# Side-chain changes in a minibinder against a GIY-YIG nuclease family protein

A surface that mixes hydrophobic side chains with lysines, arginines and acidic groups poses a chemical problem: a binder must cover the nonpolar parts without stranding charges away from water. A GIY-YIG nuclease family protein from Methanosarcinales presented such a site to a 65-residue minibinder. All structures and outcomes described here came from computational prediction, and none from an assay.

Target sequence: MNPSYDKGIYTLILQLRESTSQEVGRLGILHLKSGYYAYTGSARGSGGFKRIYRHLNVLCGKNMTRKWHIDHLLPLTSFRCAVASSTAQDLECAVAKGIGLACEPVPGFGCTDCSCISHLHFASGCEDLLDTVMQAHLGAGLSPERLGPSRLAVTETV

Starting binder sequence: QNPPHFVSLTTAEFIIELQEFIRRLRRENGQEEEEEEEEAENTQTYAFREGGRMRTITAPYDDDQ

This is the structural model for those sequences.
């Protein structure tokens, strides 16, 4: 069976508008600063990159399940964009480590099944975070694509 | 079918780009037969407002927990 290239690594760029304290499963209460967060995950399941729809469903309230650490954060955030790289390789931790070279980790976040310090990283600026994420994917040998609006952020109310 | 959920315009634009990204990857990897199977997949809808009009996007339903 050929390795599937509809799988790979993604990083979500999320904005938390207000500093907050949030219980996140076994991590306990996390104190999260307002600003921008990069969450790195793997599209390794049978659905591949379709997993991102689950994240969007949690974010917008279509999915009320709180199984993963990220499920607790998503409803508090606004979505900005994502970076995705097609690969058959298991490079999620390599990308997360690369982001951590320049951005503050949220320790233990998303690390139930790996030895990484974190899969969630913080920056005070959106453009700096996006640049760091792109460079982390490139540094892992990937060919990342930015998905989402190419123009500057527009504030919208639903 | 589930009722549509409203998302921001930013999220709607991302959903459209994600669908195109996934479809492109399938074509580049010779997986055109999966497009026929994709028509049989469970689907969901997202709603958003653009210029005062309601619009919808149909996307795959992913129940992977």
């Amino acid at each position: 069976m050929n390795p599937s290239y509809d799988k790979g690594i993604y990083t979500l760029i999320l904005q938390l508008r207000e500093s907050t304290s949030q219980e996140v499963g076994r991590l306990g209460i996390l104190h999260l600063k307002s600003g921008y967060y990069a969450y790195t995950g793997s599209a390794r399941g049978s659905g591949g990159f379709k997993r991102i729809y689950r994240h969007l469903n949690v974010l917008c309230g279509k999915n009320m399940t709180r199984k993963w650490h990220i499920d607790h954060l998503l409803p508090l955030t606004s979505f900005r964009c994502a970076v995705a790289s097609s690969t058959a390789q298991d490079l999620e931790c390599a990308v997360a480590k690369g982001i951590g070279l320049a951005c503050e980790p949220v320790p233990g976040f998303g690390c139930t099944d790996c030895s990484c310090i974190s899969h969630l990283h913080f920056a005070s600026g959106c453009e700096d975070l996006l640049d760091t994420v792109m460079q982390a994917h490139l540094g892992a040998g990937l060919s990342p694509e930015r998905l989402g609006p190419s123009r500057l952020a527009v504030t919208e109310t639903v | 079918q589930n009722p549509p959920h409203f998302v921001s315009l930013t999220t709607a634009e991302f959903i459209i780009e994600l669908q195109e990204f996934i479809r492109r990857l399938r074509r580049e990897n010779g997986q055109e037969e999966e497009e026929e199977e994709e028509e049989a997949e469970n689907t969901q809808t997202y709603a958003f407002r653009e210029g005062g009009r309601m619009r919808t996007i149909t996307a795959p339903y992913d129940d992977d927990q």

The binder initially laid its first helix across the site, with two strands alongside. Each subsequent design was built on the running best.

## Arg26→Tyr

The Arg26→Tyr variant's predicted affinity for the target decreased. Arginine, on the first helix, had lain near the like-charged target Lys50, whereas tyrosine rested against target Asp6. Binder Gln44 also lost its hydrogen bond to target Lys62, so any relief from repulsion was apparently outweighed.

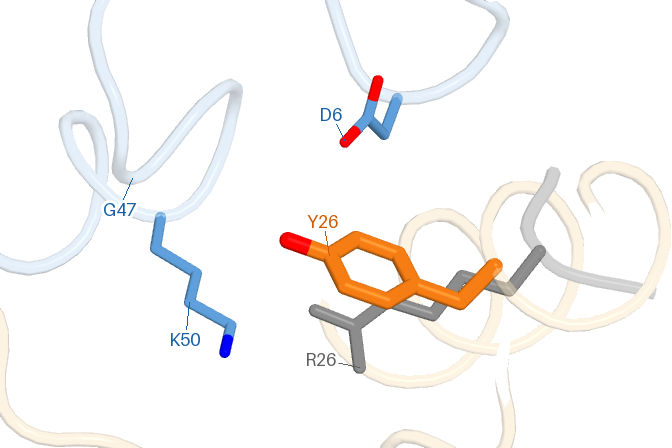
Arg26→Tyr, with the old side chain gray, the new one orange, and target Asp6, Gly47 and Lys50 blue. In every panel, a dashed line is a polar contact in that particular model; the text goes by what most predictions agree on, which may be fewer bonds.

## Gln19→His, Glu41→Lys and Tyr61→Ala

With Gln19→His, Glu41→Lys and Tyr61→Ala applied, modelled binding was enhanced. Gln19 had only grazed target Tyr53; now the backbones of binder His19 and Ile15 hydrogen-bonded to it. Position 41 remained without stable contact, and Ala61 brushed target Lys50. Better anchoring of the first helix may have helped, although no mutation was isolated. All three were carried forward.

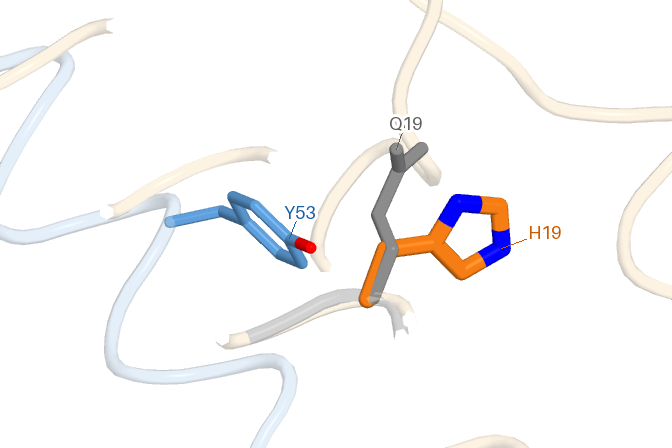
Gln19→His beside target Tyr53.

## Glu17→Ile, Ile22→Gly and Tyr46→Leu

Given Glu17→Ile, Ile22→Gly and Tyr46→Leu, the design was expected to fall far short of the running best in binding. Ile17 lay along target residues 147–149 but could not replace glutamate's hydrogen bond to the Gly148 backbone. Gly22 abandoned target Phe49 and Lys50, and Leu46 lost the hydrogen bond to target Asn57. The binder shifted, plausibly because several anchors went together.

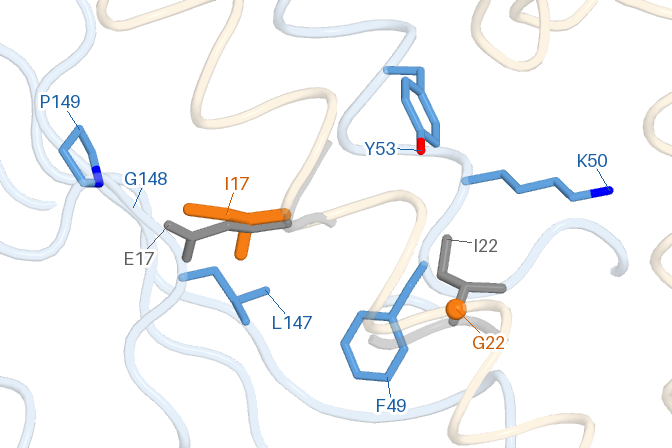
Glu17→Ile and Ile22→Gly with target Phe49, Lys50 and Gly148.

## Asp62→Gln

The Asp62→Gln variant was predicted to engage the target about as strongly as the running best did, and was not retained. Both loop residues leaned on target Arg54, suggesting that this contact did not require a negative charge.

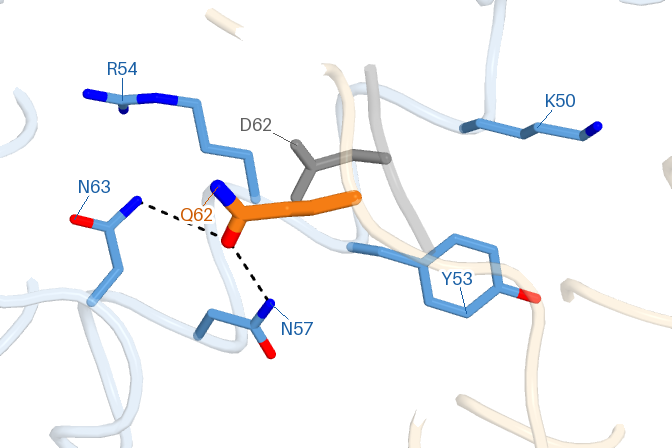
Asp62→Gln near target Tyr53 and Arg54.

## Phe14→His, Leu18→Tyr and Phe21→Tyr

Computed affinity for the Phe14→His, Leu18→Tyr and Phe21→Tyr design decreased sharply. The original helix residues had covered a hydrophobic patch including target Phe49, Ile52, Leu56 and Leu147. The variant could not be placed reliably, so its contacts were unknown; added polarity and bulk probably suited that patch poorly.

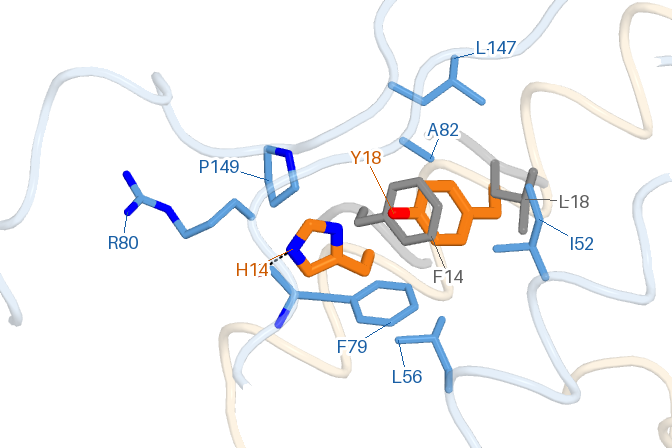
Phe14→His and Leu18→Tyr with target Ile52, Leu56, Phe79 and Leu147.

## Glu13→Tyr, Gln44→Lys and Ala61→Ser

With Glu13→Tyr, Gln44→Lys and Ala61→Ser applied, predicted binding was reduced. Tyr13 kept the contact with target Pro149, and Ser61 found no stable partner. On the first strand, Lys44 lost glutamine's hydrogen bonds to target Asn57 and Lys62. Replacing a neutral amide with a cation beside a lysine was a plausible contributor.

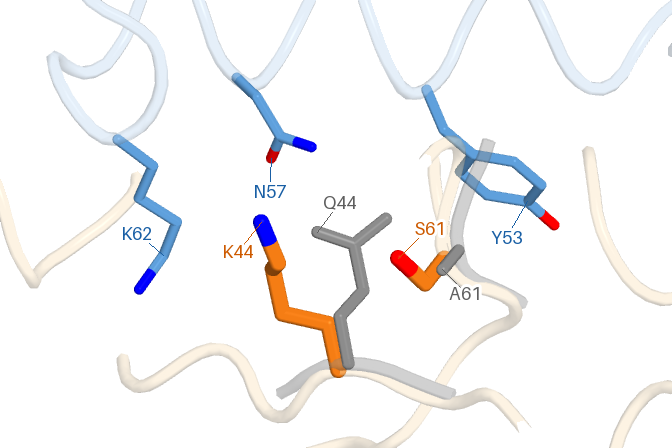
Gln44→Lys and Ala61→Ser with target Tyr53, Asn57 and Lys62.

## Glu35→Ala, Gln44→Ile and Ala59→Leu

Given Glu35→Ala, Gln44→Ile and Ala59→Leu, binding was expected to fall short of the running best. Ala35 removed a like charge near target Asp6, and Leu59 still met target Tyr53. Ile44 touched target Lys62 but lacked glutamine's hydrogen bonds, again suggesting a role for the amide.

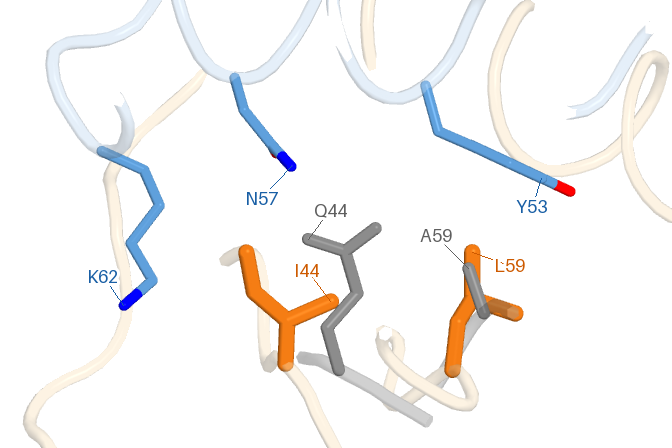
Gln44→Ile and Ala59→Leu with target Tyr53, Asn57 and Lys62.

## Asp62→Pro

The Asp62→Pro variant was predicted to engage the target more strongly than the running best did. Proline kept the contact with target Arg54 and added Tyr53, against which binder Ile15 and Tyr46 now also settled. Binder Asp63 gained a salt bridge to target Lys50, while binder Asp64 lost one to target Arg54. Proline's restricted backbone may have organized the loop, and the mutation was carried forward.

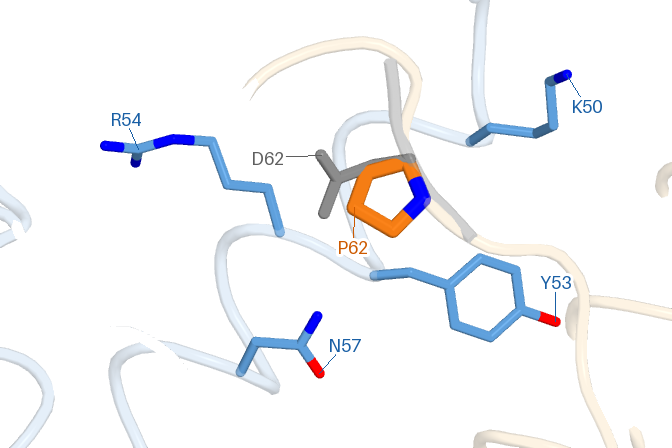
Asp62→Pro with target Lys50, Tyr53 and Arg54.

## Val7→Thr, Leu18→Met and Gln31→Val

Modelled affinity for the Val7→Thr, Leu18→Met and Gln31→Val design decreased. Met18 retained target Ile52 and Tyr53 and reached Phe49. However, Thr7 released target Cys60, and Val31 released target Met1 and Tyr5. These peripheral losses may have outweighed the added central contact.

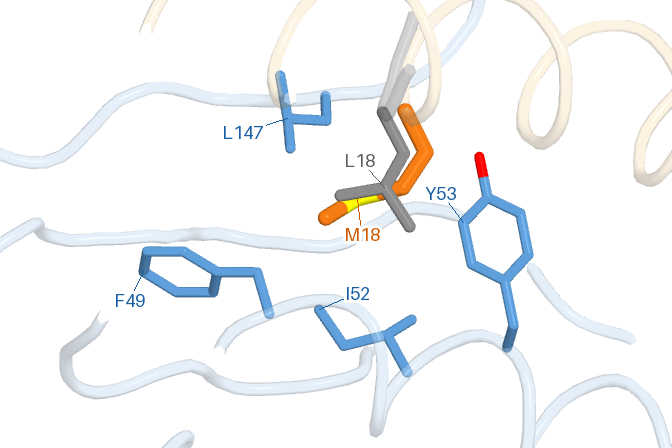
Leu18→Met with target Phe49, Ile52 and Tyr53.

## His5→Pro, Phe14→Ala and Glu39→Asp

With His5→Pro, Phe14→Ala and Glu39→Asp applied, predicted binding was roughly maintained, and the running best stood. Of phenylalanine's broad hydrophobic footprint, Ala14 retained only target Phe79. Pro5 met target Cys60 and Lys62, Asp39 formed a salt bridge with target Lys50, and binder Leu18 reached target Leu147. Such contacts may have compensated for the missing ring.

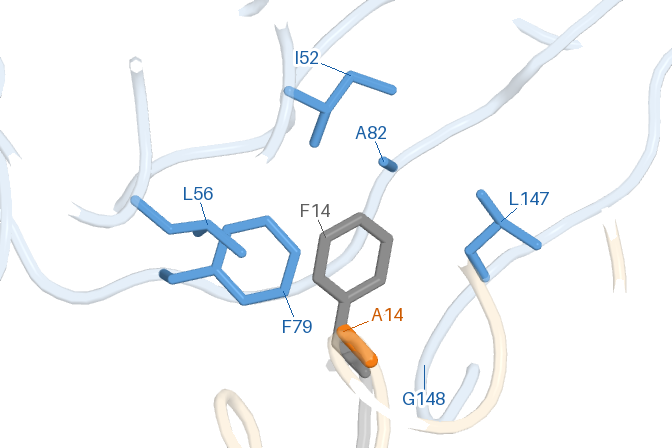
Phe14→Ala with target Ile52, Leu56, Phe79 and Leu147.

## His5→Pro

Given His5→Pro alone, the design was expected to roughly equal the running best in binding, and was not retained. This loop position exchanged a hydrogen bond to the target Gly61 backbone for contact with target Cys60, apparently an even trade.

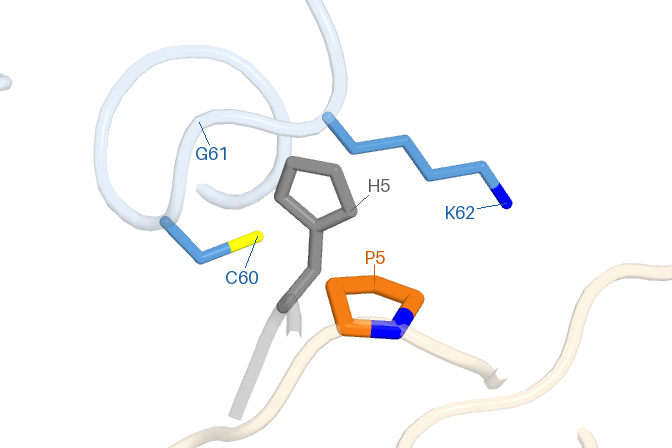
His5→Pro beside target Cys60, Gly61 and Lys62.

## Phe14→Ile, Ile15→Leu and Arg26→His

The Phe14→Ile, Ile15→Leu and Arg26→His design was predicted to engage the target less strongly than the running best did. Ile14 reached only target Phe79 and Cys81, Leu15 lost the backbone hydrogen bond to target Tyr53, and His26 met target Asp6, as tyrosine had. Since alanine had been tolerated at position 14 in another combination, the missing ring could not simply be blamed.

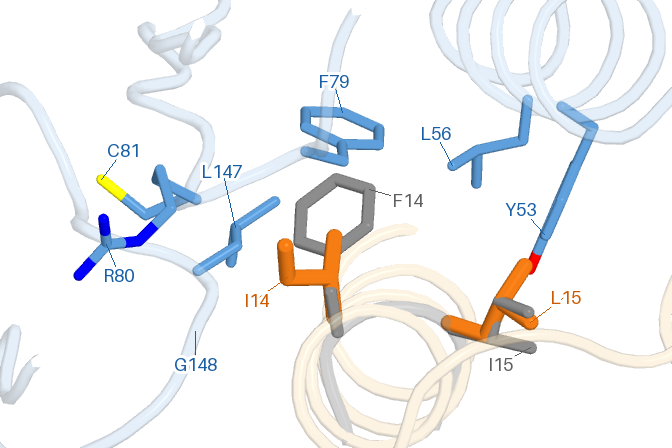
Phe14→Ile and Ile15→Leu with target Tyr53, Leu56, Phe79 and Cys81.

## Phe21→Ile

The Phe21→Ile variant's computed affinity decreased. The ring had spanned target Phe49, Ala84, Glu145 and Leu147, whereas isoleucine reached only Leu147. A shorter, branched side chain seemed unable to cover this stretch of surface.

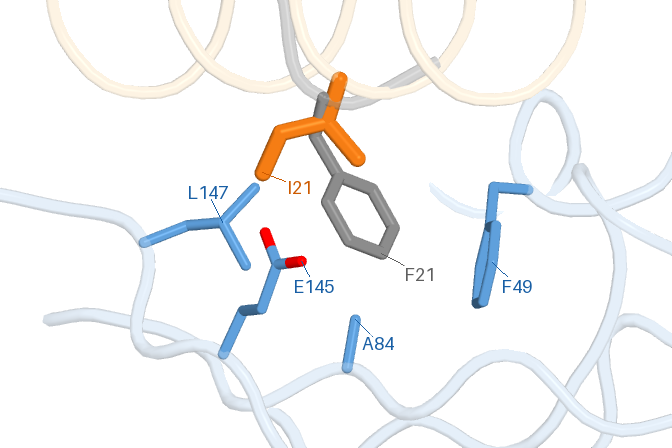
Phe21→Ile with target Phe49, Ala84, Glu145 and Leu147.

## Ile22→Phe

With Ile22→Phe applied, modelled binding was greatly reduced. Phenylalanine kept target Phe49 and Lys50 and added Tyr53, but binder Thr10 and Thr11 lost contacts, and binder Ile15 lost its hydrogen bond to target Tyr53. The bulky ring may have disturbed the seating of the helix.

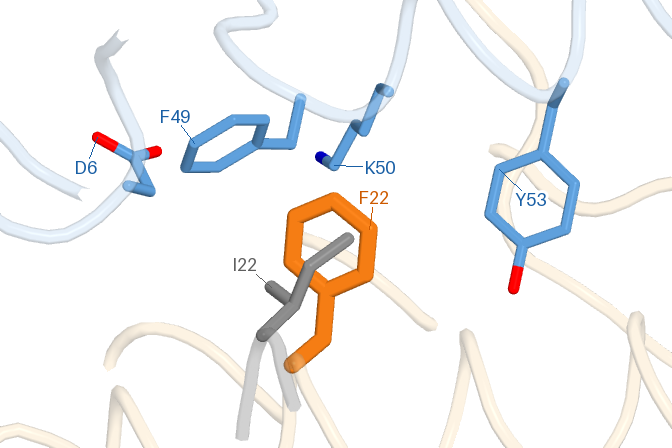
Ile22→Phe with target Phe49, Lys50 and Tyr53.

## Thr11→Ala, Ile22→Met and Gln31→Leu

Given Thr11→Ala, Ile22→Met and Gln31→Leu, binding was expected to roughly match the running best, which remained in place. Ala11 gave up target Leu56, Leu31 kept target Tyr5 but not Met1, and Met22 preserved isoleucine's partners. The lost contacts appeared dispensable here.

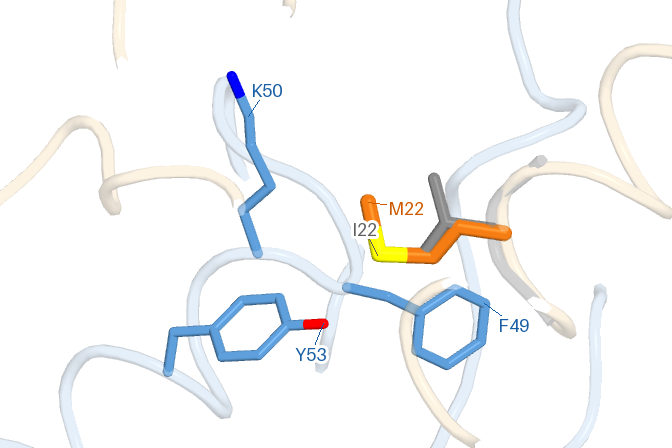
Ile22→Met with target Phe49, Lys50 and Tyr53.

## Ile22→Met

The single Ile22→Met variant was predicted to engage the target about as strongly as the running best did, and was not retained. Like isoleucine, methionine lay against target Phe49 and Lys50. Its flexible chain presumably fitted where a rigid ring had not.

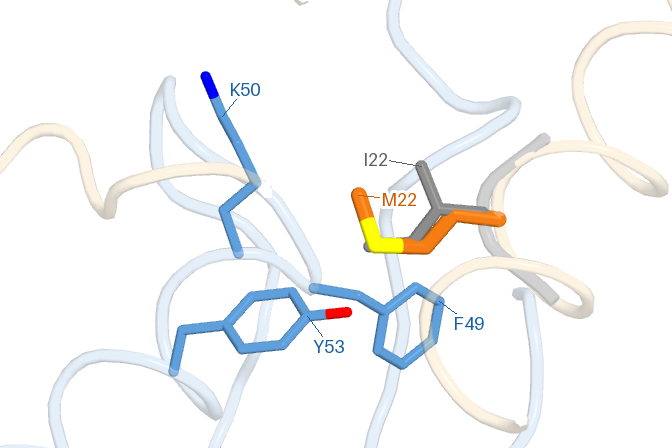
Ile22→Met beside target Phe49, Lys50 and Tyr53.

## Tyr46→Met, Arg53→Tyr and Pro62→Glu

Predicted affinity for the Tyr46→Met, Arg53→Tyr and Pro62→Glu design decreased sharply. Tyr46 had hydrogen-bonded to target Asn57 and the Tyr53 backbone while contacting Cys60 and Lys62; methionine merely skimmed Asn57. Glu62 left target Tyr53, although it hydrogen-bonded to target Asn63. Binder position 53 had no stable contact in either form, making the other mutations likelier causes.

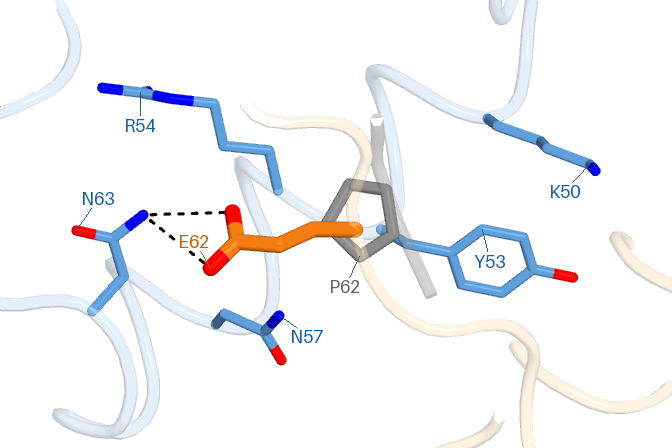
Pro62→Glu with target Tyr53, Arg54, Asn57 and Asn63.

## Leu18→Arg, Arg24→Asp and Pro62→Asp

With Leu18→Arg, Arg24→Asp and Pro62→Asp applied, computed binding was greatly reduced, and no reliable arrangement emerged. Judging from the earlier structure, Arg18 would have brought charge against target Ile52 and Tyr53, while Asp24 would have turned a salt bridge with target Glu145 into repulsion. Asp62 also reversed a favorable mutation.

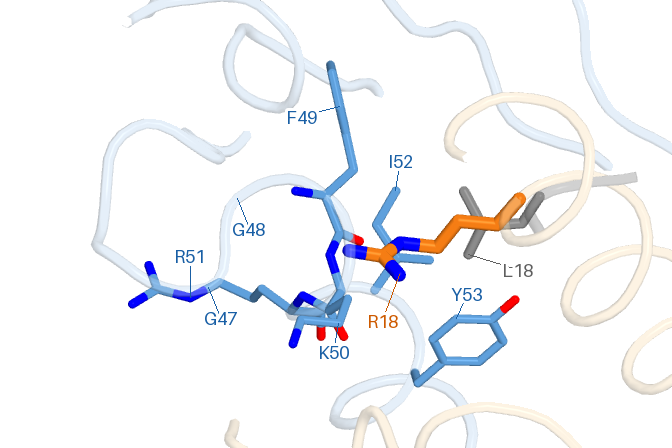
Leu18→Arg, superimposed on the earlier design's pose, with target Phe49, Ile52 and Tyr53.

## The resulting design

The best design overall carried Gln19→His, Glu41→Lys, Tyr61→Ala and Asp62→Pro. Its interface was confidently modelled, and its predicted binding far exceeded that of the starting design.

Final binder sequence: QNPPHFVSLTTAEFIIELHEFIRRLRRENGQEEEEEEEEAKNTQTYAFREGGRMRTITAPAPDDQ

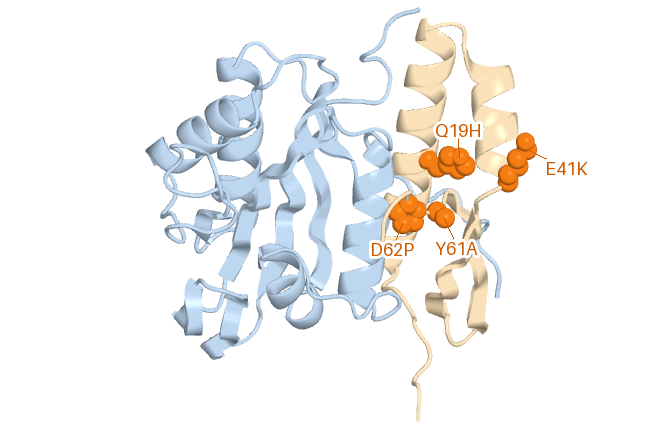
The final complex, with the target pale blue, the binder pale orange, and side chains that differ from the start as orange spheres.

## What the target wanted from a binder

The predictions favored a nonpolar helix face over target Phe49, Ile52 and Leu147. On the binder, this meant phenylalanine at position 21, isoleucine or methionine at 22, and probably leucine at 18. Binder Phe14 covered much surface but was replaceable in one combination.

Around target Tyr53, the predictions favored binder Pro62, and the best design retained backbone hydrogen bonds from binder positions 15 and 19. Combined mutations suggested, less directly, keeping the hydrogen-bonding Gln44 and Tyr46 beside target Asn57 and Lys62, Glu17 beside target Gly148, and the cationic Arg24 opposite target Glu145.

Single mutations argued against isoleucine at binder position 21, phenylalanine at 22 and tyrosine at 26. Combinations that made the helix's hydrophobic face polar or charged were also strongly disfavored.